# Mutating a minibinder against a coral MYCBP2-like protein

Target, from the Acropora E3 ubiquitin-protein ligase MYCBP2-like: MSQKEFATFVVDSNILNMQEIVNMIKHYSKVLASPLPYLQSPRIGALRRFCRFKDFNGTGSWVYNNGEPDSLILSVDEDISLHGVQHFGCEGCVYTVSMEIKDKTTNLSLVKKSGTYCSEKDSDGMYYGFDVLIDVPVILESGKRYEIRSMISGPQSWFGAKGQTPINFEGLNFTFSRSESPNNCTSETGGQFAVFLFTHSG

Starting minibinder, 86 residues: SRPLTEAEEEVVRIITRAMSRAAATGDPDAGLFEIAKGVVEIFRTFYRAGLSYEETLASIRFLRRAARDSPPYMRDFLAILEGFLQ

In silico complex, binder last:
Amino acid sequence: MSQKEFATFVVDSNILNMQEIVNMIKHYSKVLASPLPYLQSPRIGALRRFCRFKDFNGTGSWVYNNGEPDSLILSVDEDISLHGVQHFGCEGCVYTVSMEIKDKTTNLSLVKKSGTYCSEKDSDGMYYGFDVLIDVPVILESGKRYEIRSMISGPQSWFGAKGQTPINFEGLNFTFSRSESPNNCTSETGGQFAVFLFTHSG
Amino acid sequence: SRPLTEAEEEVVRIITRAMSRAAATGDPDAGLFEIAKGVVEIFRTFYRAGLSYEETLASIRFLRRAARDSPPYMRDFLAILEGFLQ
């Protein structure tokens, strides 16, 4: 594609030109028999939730004042689409969160989600927290390591204890480990990130 | 080995969303359409960041090196982007 064609492509692209773009994608892609990511991605099943902790510690126990993110590494033995992560809070409290999900092998940042969240009693009534939902779910590839990093601002919160790793949930094996990056003490045994919300074909 | 630029960071996230949207369609033609929308969004991202044609090509080539150990969807998408500029 020439420089002039490139400038036209960038400026004049619209929905009516999309078939031409599709045809170019087919031209530059690997042979059609090669699985495209959309053919290998988990097909959408029901939204699933699981908590990684067996125990919870109450109000005022987890602090956000050292400038470090809460970080956790996860991997799963089959492809999933991650929809969000439940964070801990405290009753009646509001939190500002900037969450990032990174591919640990390449250090590429796949997702950024920022927002302000009201902490609510968990549906099982054991602690307080809030779901940080990703705008477009992210595909996590089987066996790859991903890092969840959240910069959290707000009052001291609940936190989890007796974290489980590995954990088998409905035939899927999740593995959690402590991040080697600067971290607000979240680890596979304790800290932030209670519930993982995901879909899996199956 | 340099850090990614802000535009490059956004491009990685656009690819991630485009492939997730494509997977969610369950239909090859609709999926290719989602990928095509991602391609347009990426080139506009570089353009709005002020990159020339040559700078855009160099940035895509850098991203391909940075992503060499990424999942196939990331590597293949970046290869397609480079193909558009050949």

The site has a helical side and a side of strands and loops. On the first, binder helices 2, 3 and 4 cover a largely hydrophobic surface that includes target F6, V10, M18, I21, I25 and Y28. On the second, binder helix 1 lies across target L108, L110, K112, V136 and V138.

Every structure and outcome here is a computed view of the interface, and none is a laboratory measurement. Each step mutates the running best, which at first is the starting design.

## Step 1: A23K and Y53F

Problem: Do A23K and Y53F together affect how the binder binds the target?

Solution: They seem to: predicted binding weakens greatly, and both are dropped. Binder A23, in helix 1, grazes target Y38, S41 and I139. Binder Y53, in helix 3, rests against target Q3 and F6 and hydrogen-bonds to the M1 backbone. The variant cannot be placed reliably on the target. Either the long, charged lysine or the missing hydroxyl could be responsible.

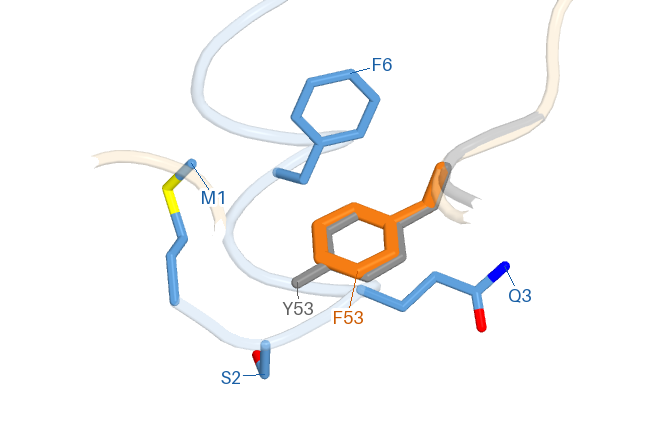
Y53F, laid onto the earlier design's pose, with the old side chain gray, the new one orange and target M1, S2, Q3 and F6 blue. Here and below, any dashes link polar atoms that lie close in one sampled model; some don't hold up in repeat predictions, and the text doesn't count them.

## Step 2: I35L

Problem: How does I35L affect the thermodynamic favorability of binding?

Solution: It is predicted to fall steeply, so I35 stays. This helix 2 residue sits against target I25, and with leucine no dependable binding arrangement emerges. The two side chains are equal in size but branch differently, which suggests that shape matters here, for the interface or for the binder's own fold.

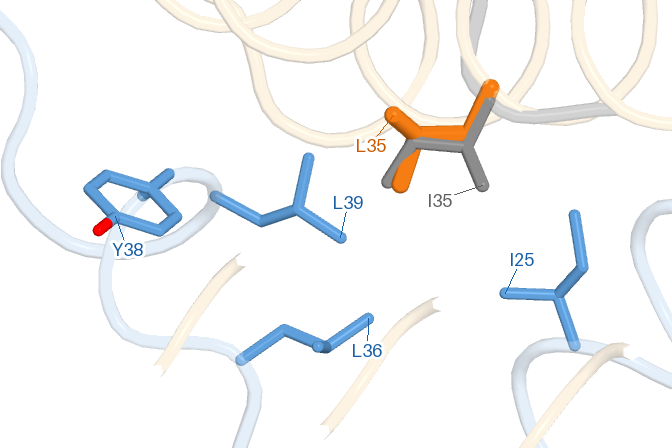
I35L beside target I25, L36, Y38 and L39.

## Step 3: A22M and A23G

Problem: Do A22M and A23G cost anything in binding?

Solution: Yes, much of the predicted binding is lost, and neither is kept. In helix 1, A22 has no consistent target partner and A23 only skims the surface. The variant's position on the target is uncertain. Glycine may loosen the helix, or methionine may crowd its neighbors, but the effects cannot be separated.

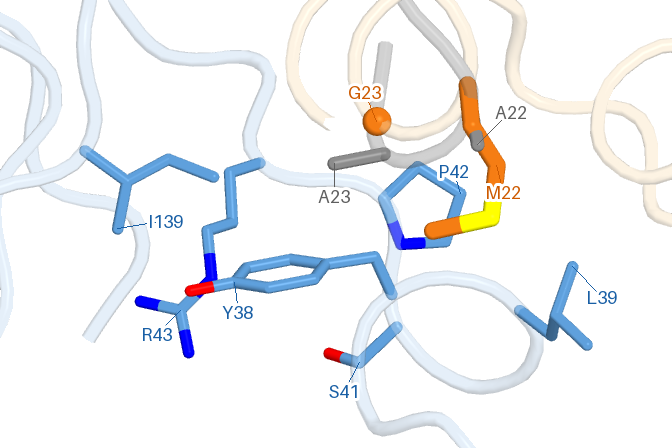
A22M and A23G near target Y38, L39, S41 and I139.

## Step 4: R13V

Problem: Does R13V damage binding to the target?

Solution: It does; modelled binding suffers, and R13 stays. From helix 1, the arginine lies along target L110, V111 and K112, despite sharing the lysine's positive charge. Valine keeps only the K112 contact. Binder E9 gains a salt bridge to that lysine, and binder V12 and T16 gain interactions with target L110, without making up the loss. Arginine's reach, or its greater liking for helices, probably outweighs the repulsion.

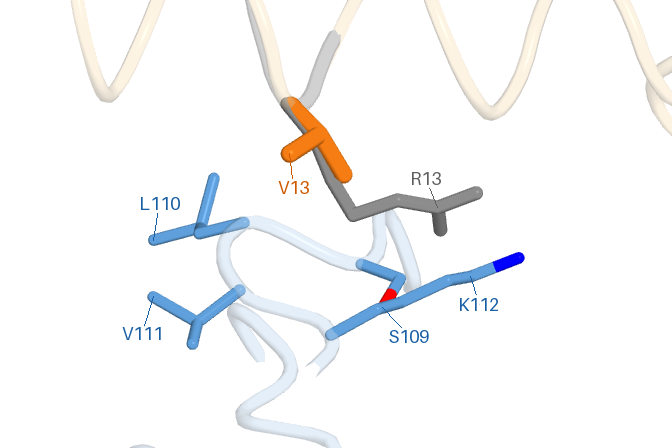
R13V with target S109, L110, V111 and K112.

## Step 5: A66V

Problem: How does A66V change affinity for the target?

Solution: It raises predicted affinity, and the variant becomes the running best. In helix 3, alanine only brushes target T106, whereas valine meets target L108. Binder L4 loses its own contact with that leucine. The larger hydrophobic side chain plausibly fills a space that alanine leaves open.

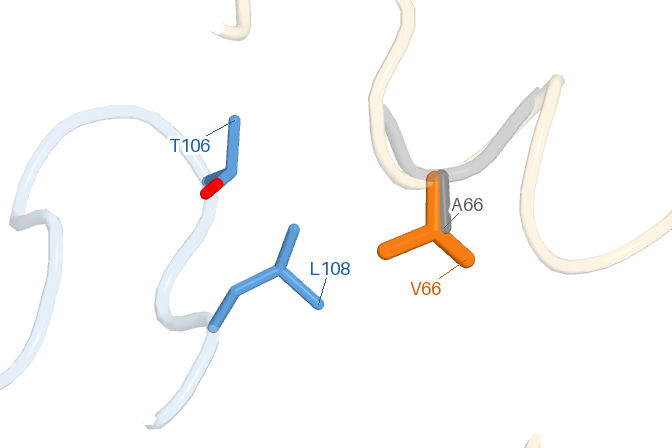
A66V beside target T106 and L108.

## Step 6: A23H

Problem: Is the A23H variant a stronger binder than the running best?

Solution: Yes, it is predicted to be stronger, and H23 is carried forward. Alanine hardly reaches target Y38, R43 and I139. Histidine settles against target S41 and I139 and hydrogen-bonds to the Y38 backbone. A compact polar ring seems suited to a patch that mixes exposed backbone with hydrophobic surface.

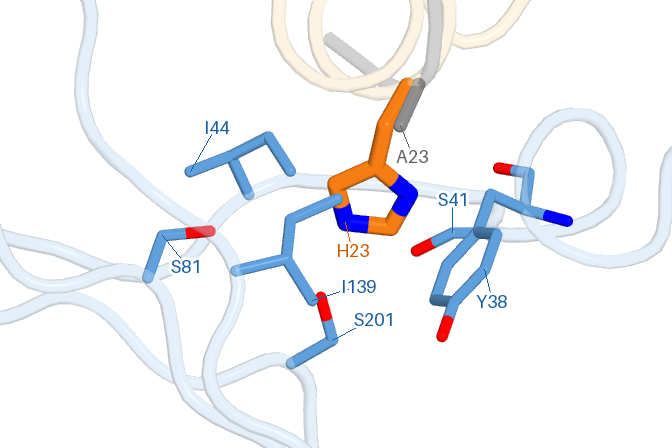
A23H among target Y38, S41, I44 and I139.

## Step 7: A36W

Problem: Does A36W affect how the binder binds?

Solution: It seems to: computed binding weakens sharply, so A36 stays. This helix 2 alanine touches target I21, and tryptophan extends to L16, M24 and I25 as well. However, binder L32, K37 and I80 lose their respective contacts with target V22, M18 and I25. The bulky ring probably wedges apart surfaces that already fit closely.

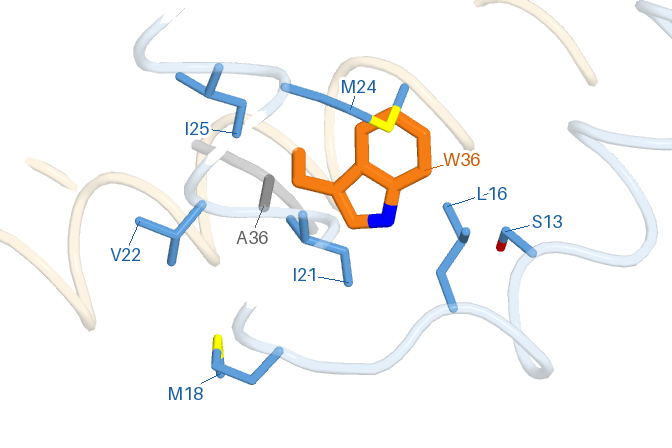
A36W among target L16, I21, M24 and I25.

## Step 8: H23Y and E54R

Problem: What happens to the favorability of binding with H23Y and E54R?

Solution: It drops a long way in the prediction, and both are discarded. Binder H23 engages target Y38, S41 and I139, while binder E54, in helix 3, scarcely meets target Q3. The variant yields no trustworthy complex. Tyrosine may be too large, or the charge reversal may be disruptive; this step cannot tell which.

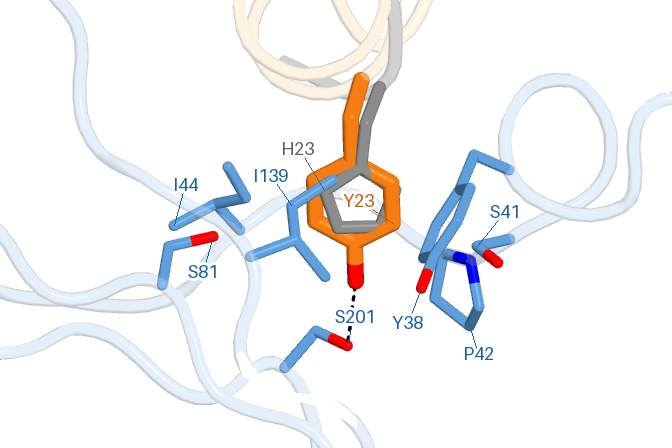
H23Y near target Y38, S41, I44 and I139.

## Step 9: V66L

Problem: Does V66L cost any binding?

Solution: Yes, predicted binding declines, and V66 stays. Leucine gives up valine's contact with target L108 and merely grazes T106, as alanine does. Binder H23 also loses its hydrogen bond. With both a smaller and a larger residue faring worse, valine's short, branched shape appears to be the better fit.

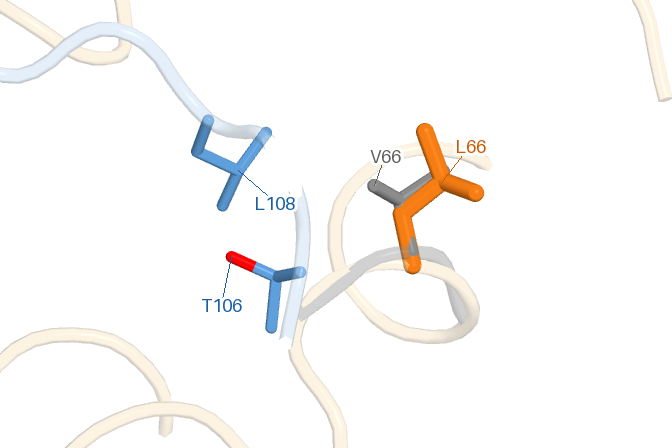
V66L beside target T106 and L108.

## Step 10: L85H

Problem: Does L85H harm binding?

Solution: It doesn't; predicted binding is about the same, and the running best keeps L85. In helix 4, leucine leans on target F6, while histidine finds no lasting partner. That contact therefore looks dispensable. Binder H23's hydrogen bond disappears here too, so its loss alone is unlikely to explain step 9.

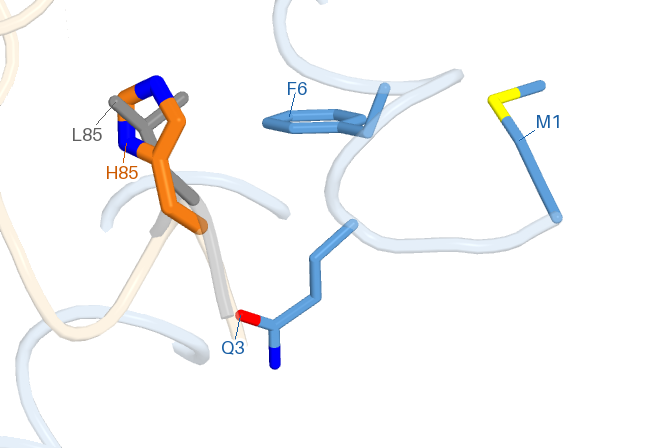
L85H with target M1, Q3 and F6.

## Step 11: L32N

Problem: How does L32N change affinity?

Solution: It lowers the expected affinity, so L32 stays. This helix 2 leucine nestles against target V22 and K26, which asparagine hardly reaches. A new salt bridge from binder D29 to target K26 does not compensate. The spot seems to prefer hydrophobic cover for the valine and the lysine's carbon chain.

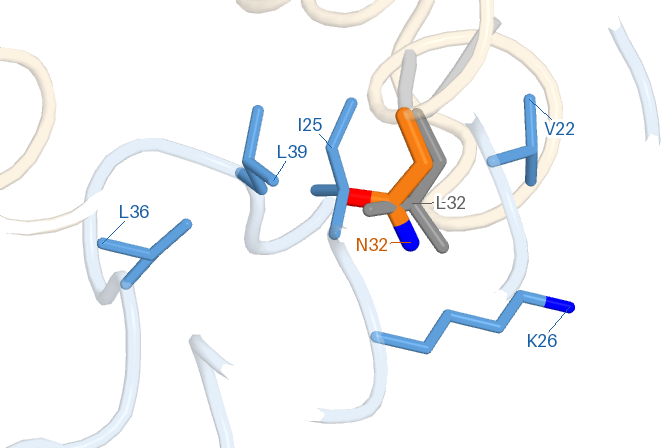
L32N beside target V22, I25 and K26.

## Step 12: Y53L

Problem: Does the Y53L variant bind more strongly than the running best?

Solution: No, the two are predicted to be roughly equivalent, and Y53 stays. Leucine trades tyrosine's contacts with target Q3 and F6, and its hydrogen bond to M1, for contact with target K4. Binder H23's hydrogen bond is again lost. The pairing with this end of the target appears adaptable.

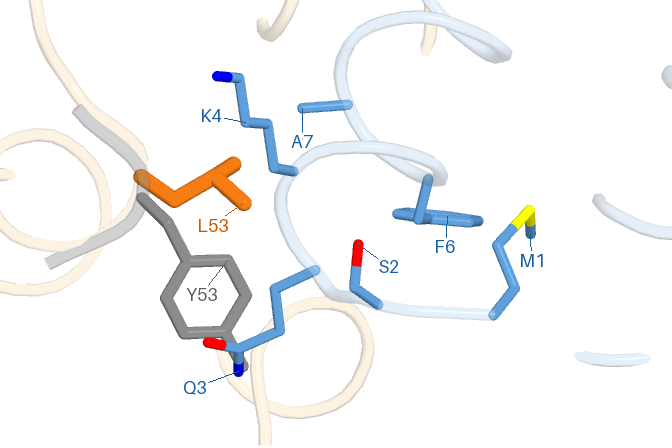
Y53L near target M1, Q3, K4 and F6.

## Step 13: P72A and D76W

Problem: Do P72A and D76W together affect binding?

Solution: They seem to: modelled binding improves, and both helix 4 mutations are carried forward. Proline only brushes target E141, while alanine, which has a free backbone NH, forms a backbone hydrogen bond to it. At position 76, aspartate touches target L32, whereas tryptophan spreads over the hydrophobic target residues I25, L36 and P37.

Elsewhere, binder L4, M19 and V39 pick up target L108, P37 and I21 respectively, while binder H23 loses its hydrogen bond and P71 leaves target K144. Either mutation, or both, could supply the gain.

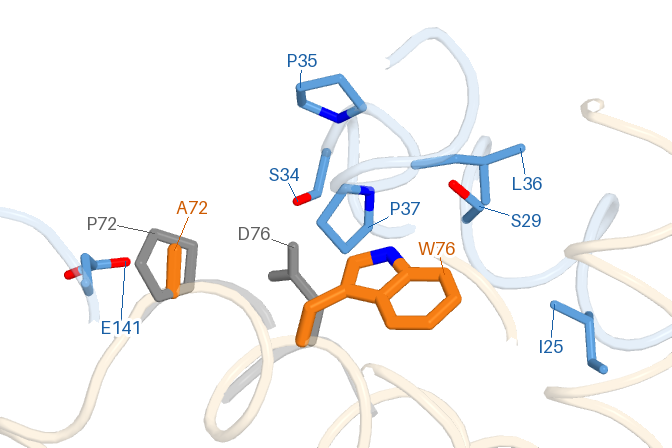
P72A and D76W with target I25, L36, P37 and E141.

## Step 14: L4I and V40I

Problem: How do L4I and V40I affect the favorability of binding?

Solution: It is essentially unaffected in the prediction, and neither is kept. The binder's loop residue 4 largely withdraws from target L108, while residue 40 in helix 2 turns a glancing contact with target I21 into a firm one. The changes may cancel, or each may matter little.

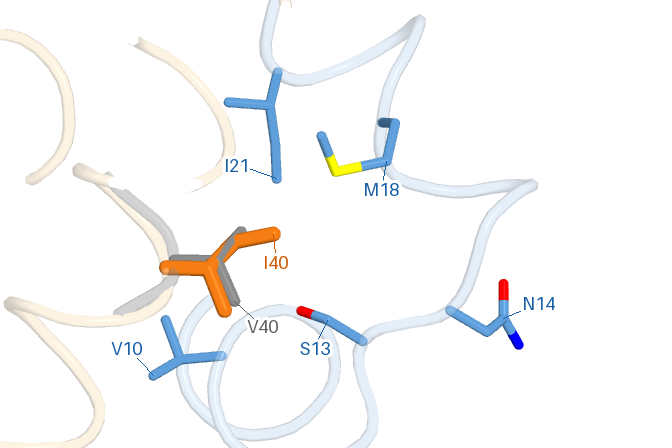
V40I near target S13, M18 and I21.

## Step 15: S20Y

Problem: Does S20Y cost anything in binding?

Solution: No, it gains predicted binding and joins the running best. In helix 1, serine hydrogen-bonds to the backbone of target P137 and touches I139. Tyrosine gives up that bond but lies across target S81, V136, P137 and I139. Covering this mostly nonpolar patch with a broad ring is apparently worth more than the hydrogen bond.

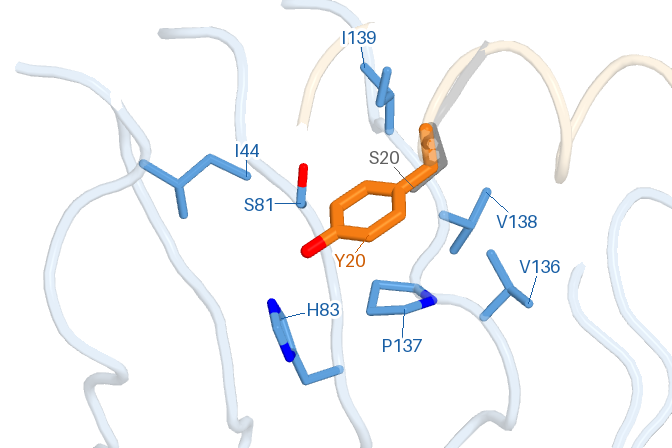
S20Y among target S81, V136, P137 and I139.

## Step 16: F43M

Problem: Does F43M damage binding?

Solution: It doesn't; computed binding holds about level, and F43 stays. From helix 2, phenylalanine contacts target F6 and V10, while methionine contacts F6 and F9. A flexible hydrophobic chain seems able to stand in for the aromatic ring.

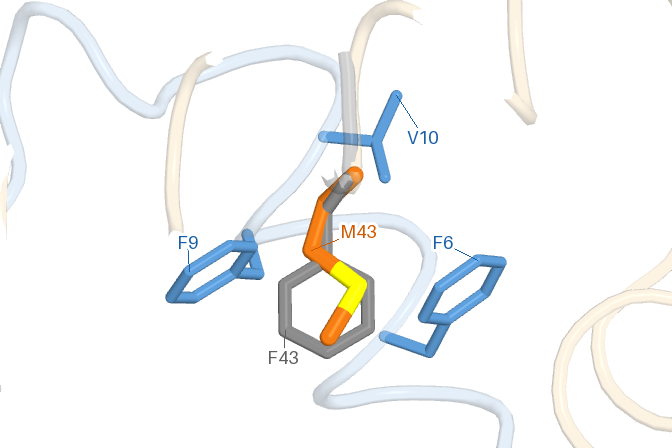
F43M beside target F6, F9 and V10.

## Step 17: Y53L and W76D

Problem: How do Y53L and W76D change affinity?

Solution: They lower predicted affinity, and both are dropped. Binder residue 53 loses its hydrogen bond to target M1, though it still meets F6 and adds Q3. Binder D76 touches target L32 and L36 and hydrogen-bonds to Y38, but lacks tryptophan's contacts with I25 and P37. Other contacts shift too, including the loss of binder L4's with target L108. Since Y53L alone is neutral in step 12, removing tryptophan is the likelier cause, although that comparison rests on an earlier design.

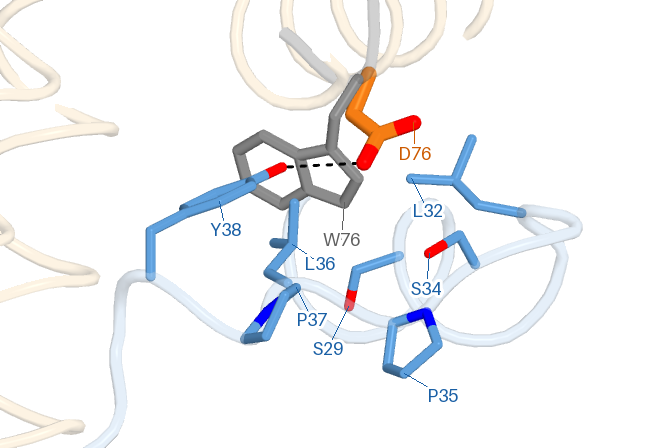
W76D with target L32, L36, P37 and Y38.

## The resulting design

The overall best comes from step 15. It carries S20Y, A23H, A66V, P72A and D76W, and is predicted to bind far better than the start.

Final sequence: SRPLTEAEEEVVRIITRAMYRAHATGDPDAGLFEIAKGVVEIFRTFYRAGLSYEETLASIRFLRRVARDSPAYMRWFLAILEGFLQ

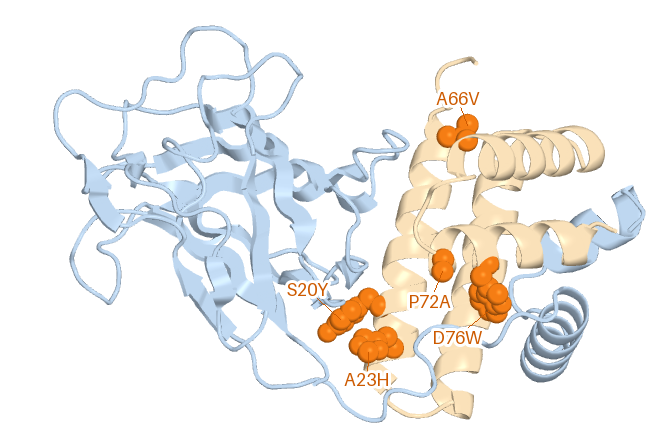
The whole final complex, with the target pale blue, the binder pale orange and the side chains that differ from the start as orange spheres.

## What this target wants from a binder

Along the target's strands and loops, the predictions favor side chains sized to their patches: a long arginine at binder position 13, tyrosine over target V136, P137 and I139 at 20, histidine beside target Y38 at 23, and a compact valine against target L108 at 66. They also favor binder A72 together with W76, whose ring covers target I25, L36 and P37.

On the helical side, they favor preserving the close hydrophobic fit of binder L32, I35 and the small A36. Binder F84 also sits among target I21, M24, I25 and Y28, though its importance is untested. Near target F6 there is more freedom: binder position 43 tolerates methionine, 53 leucine and 85 histidine, without gain.

The predictions argue against great bulk at binder position 36, leucine at 35 or 66, a short polar residue at 32, valine at 13 and probably aspartate at 76. An added salt bridge or hydrogen bond need not repay the loss of well-fitted packing.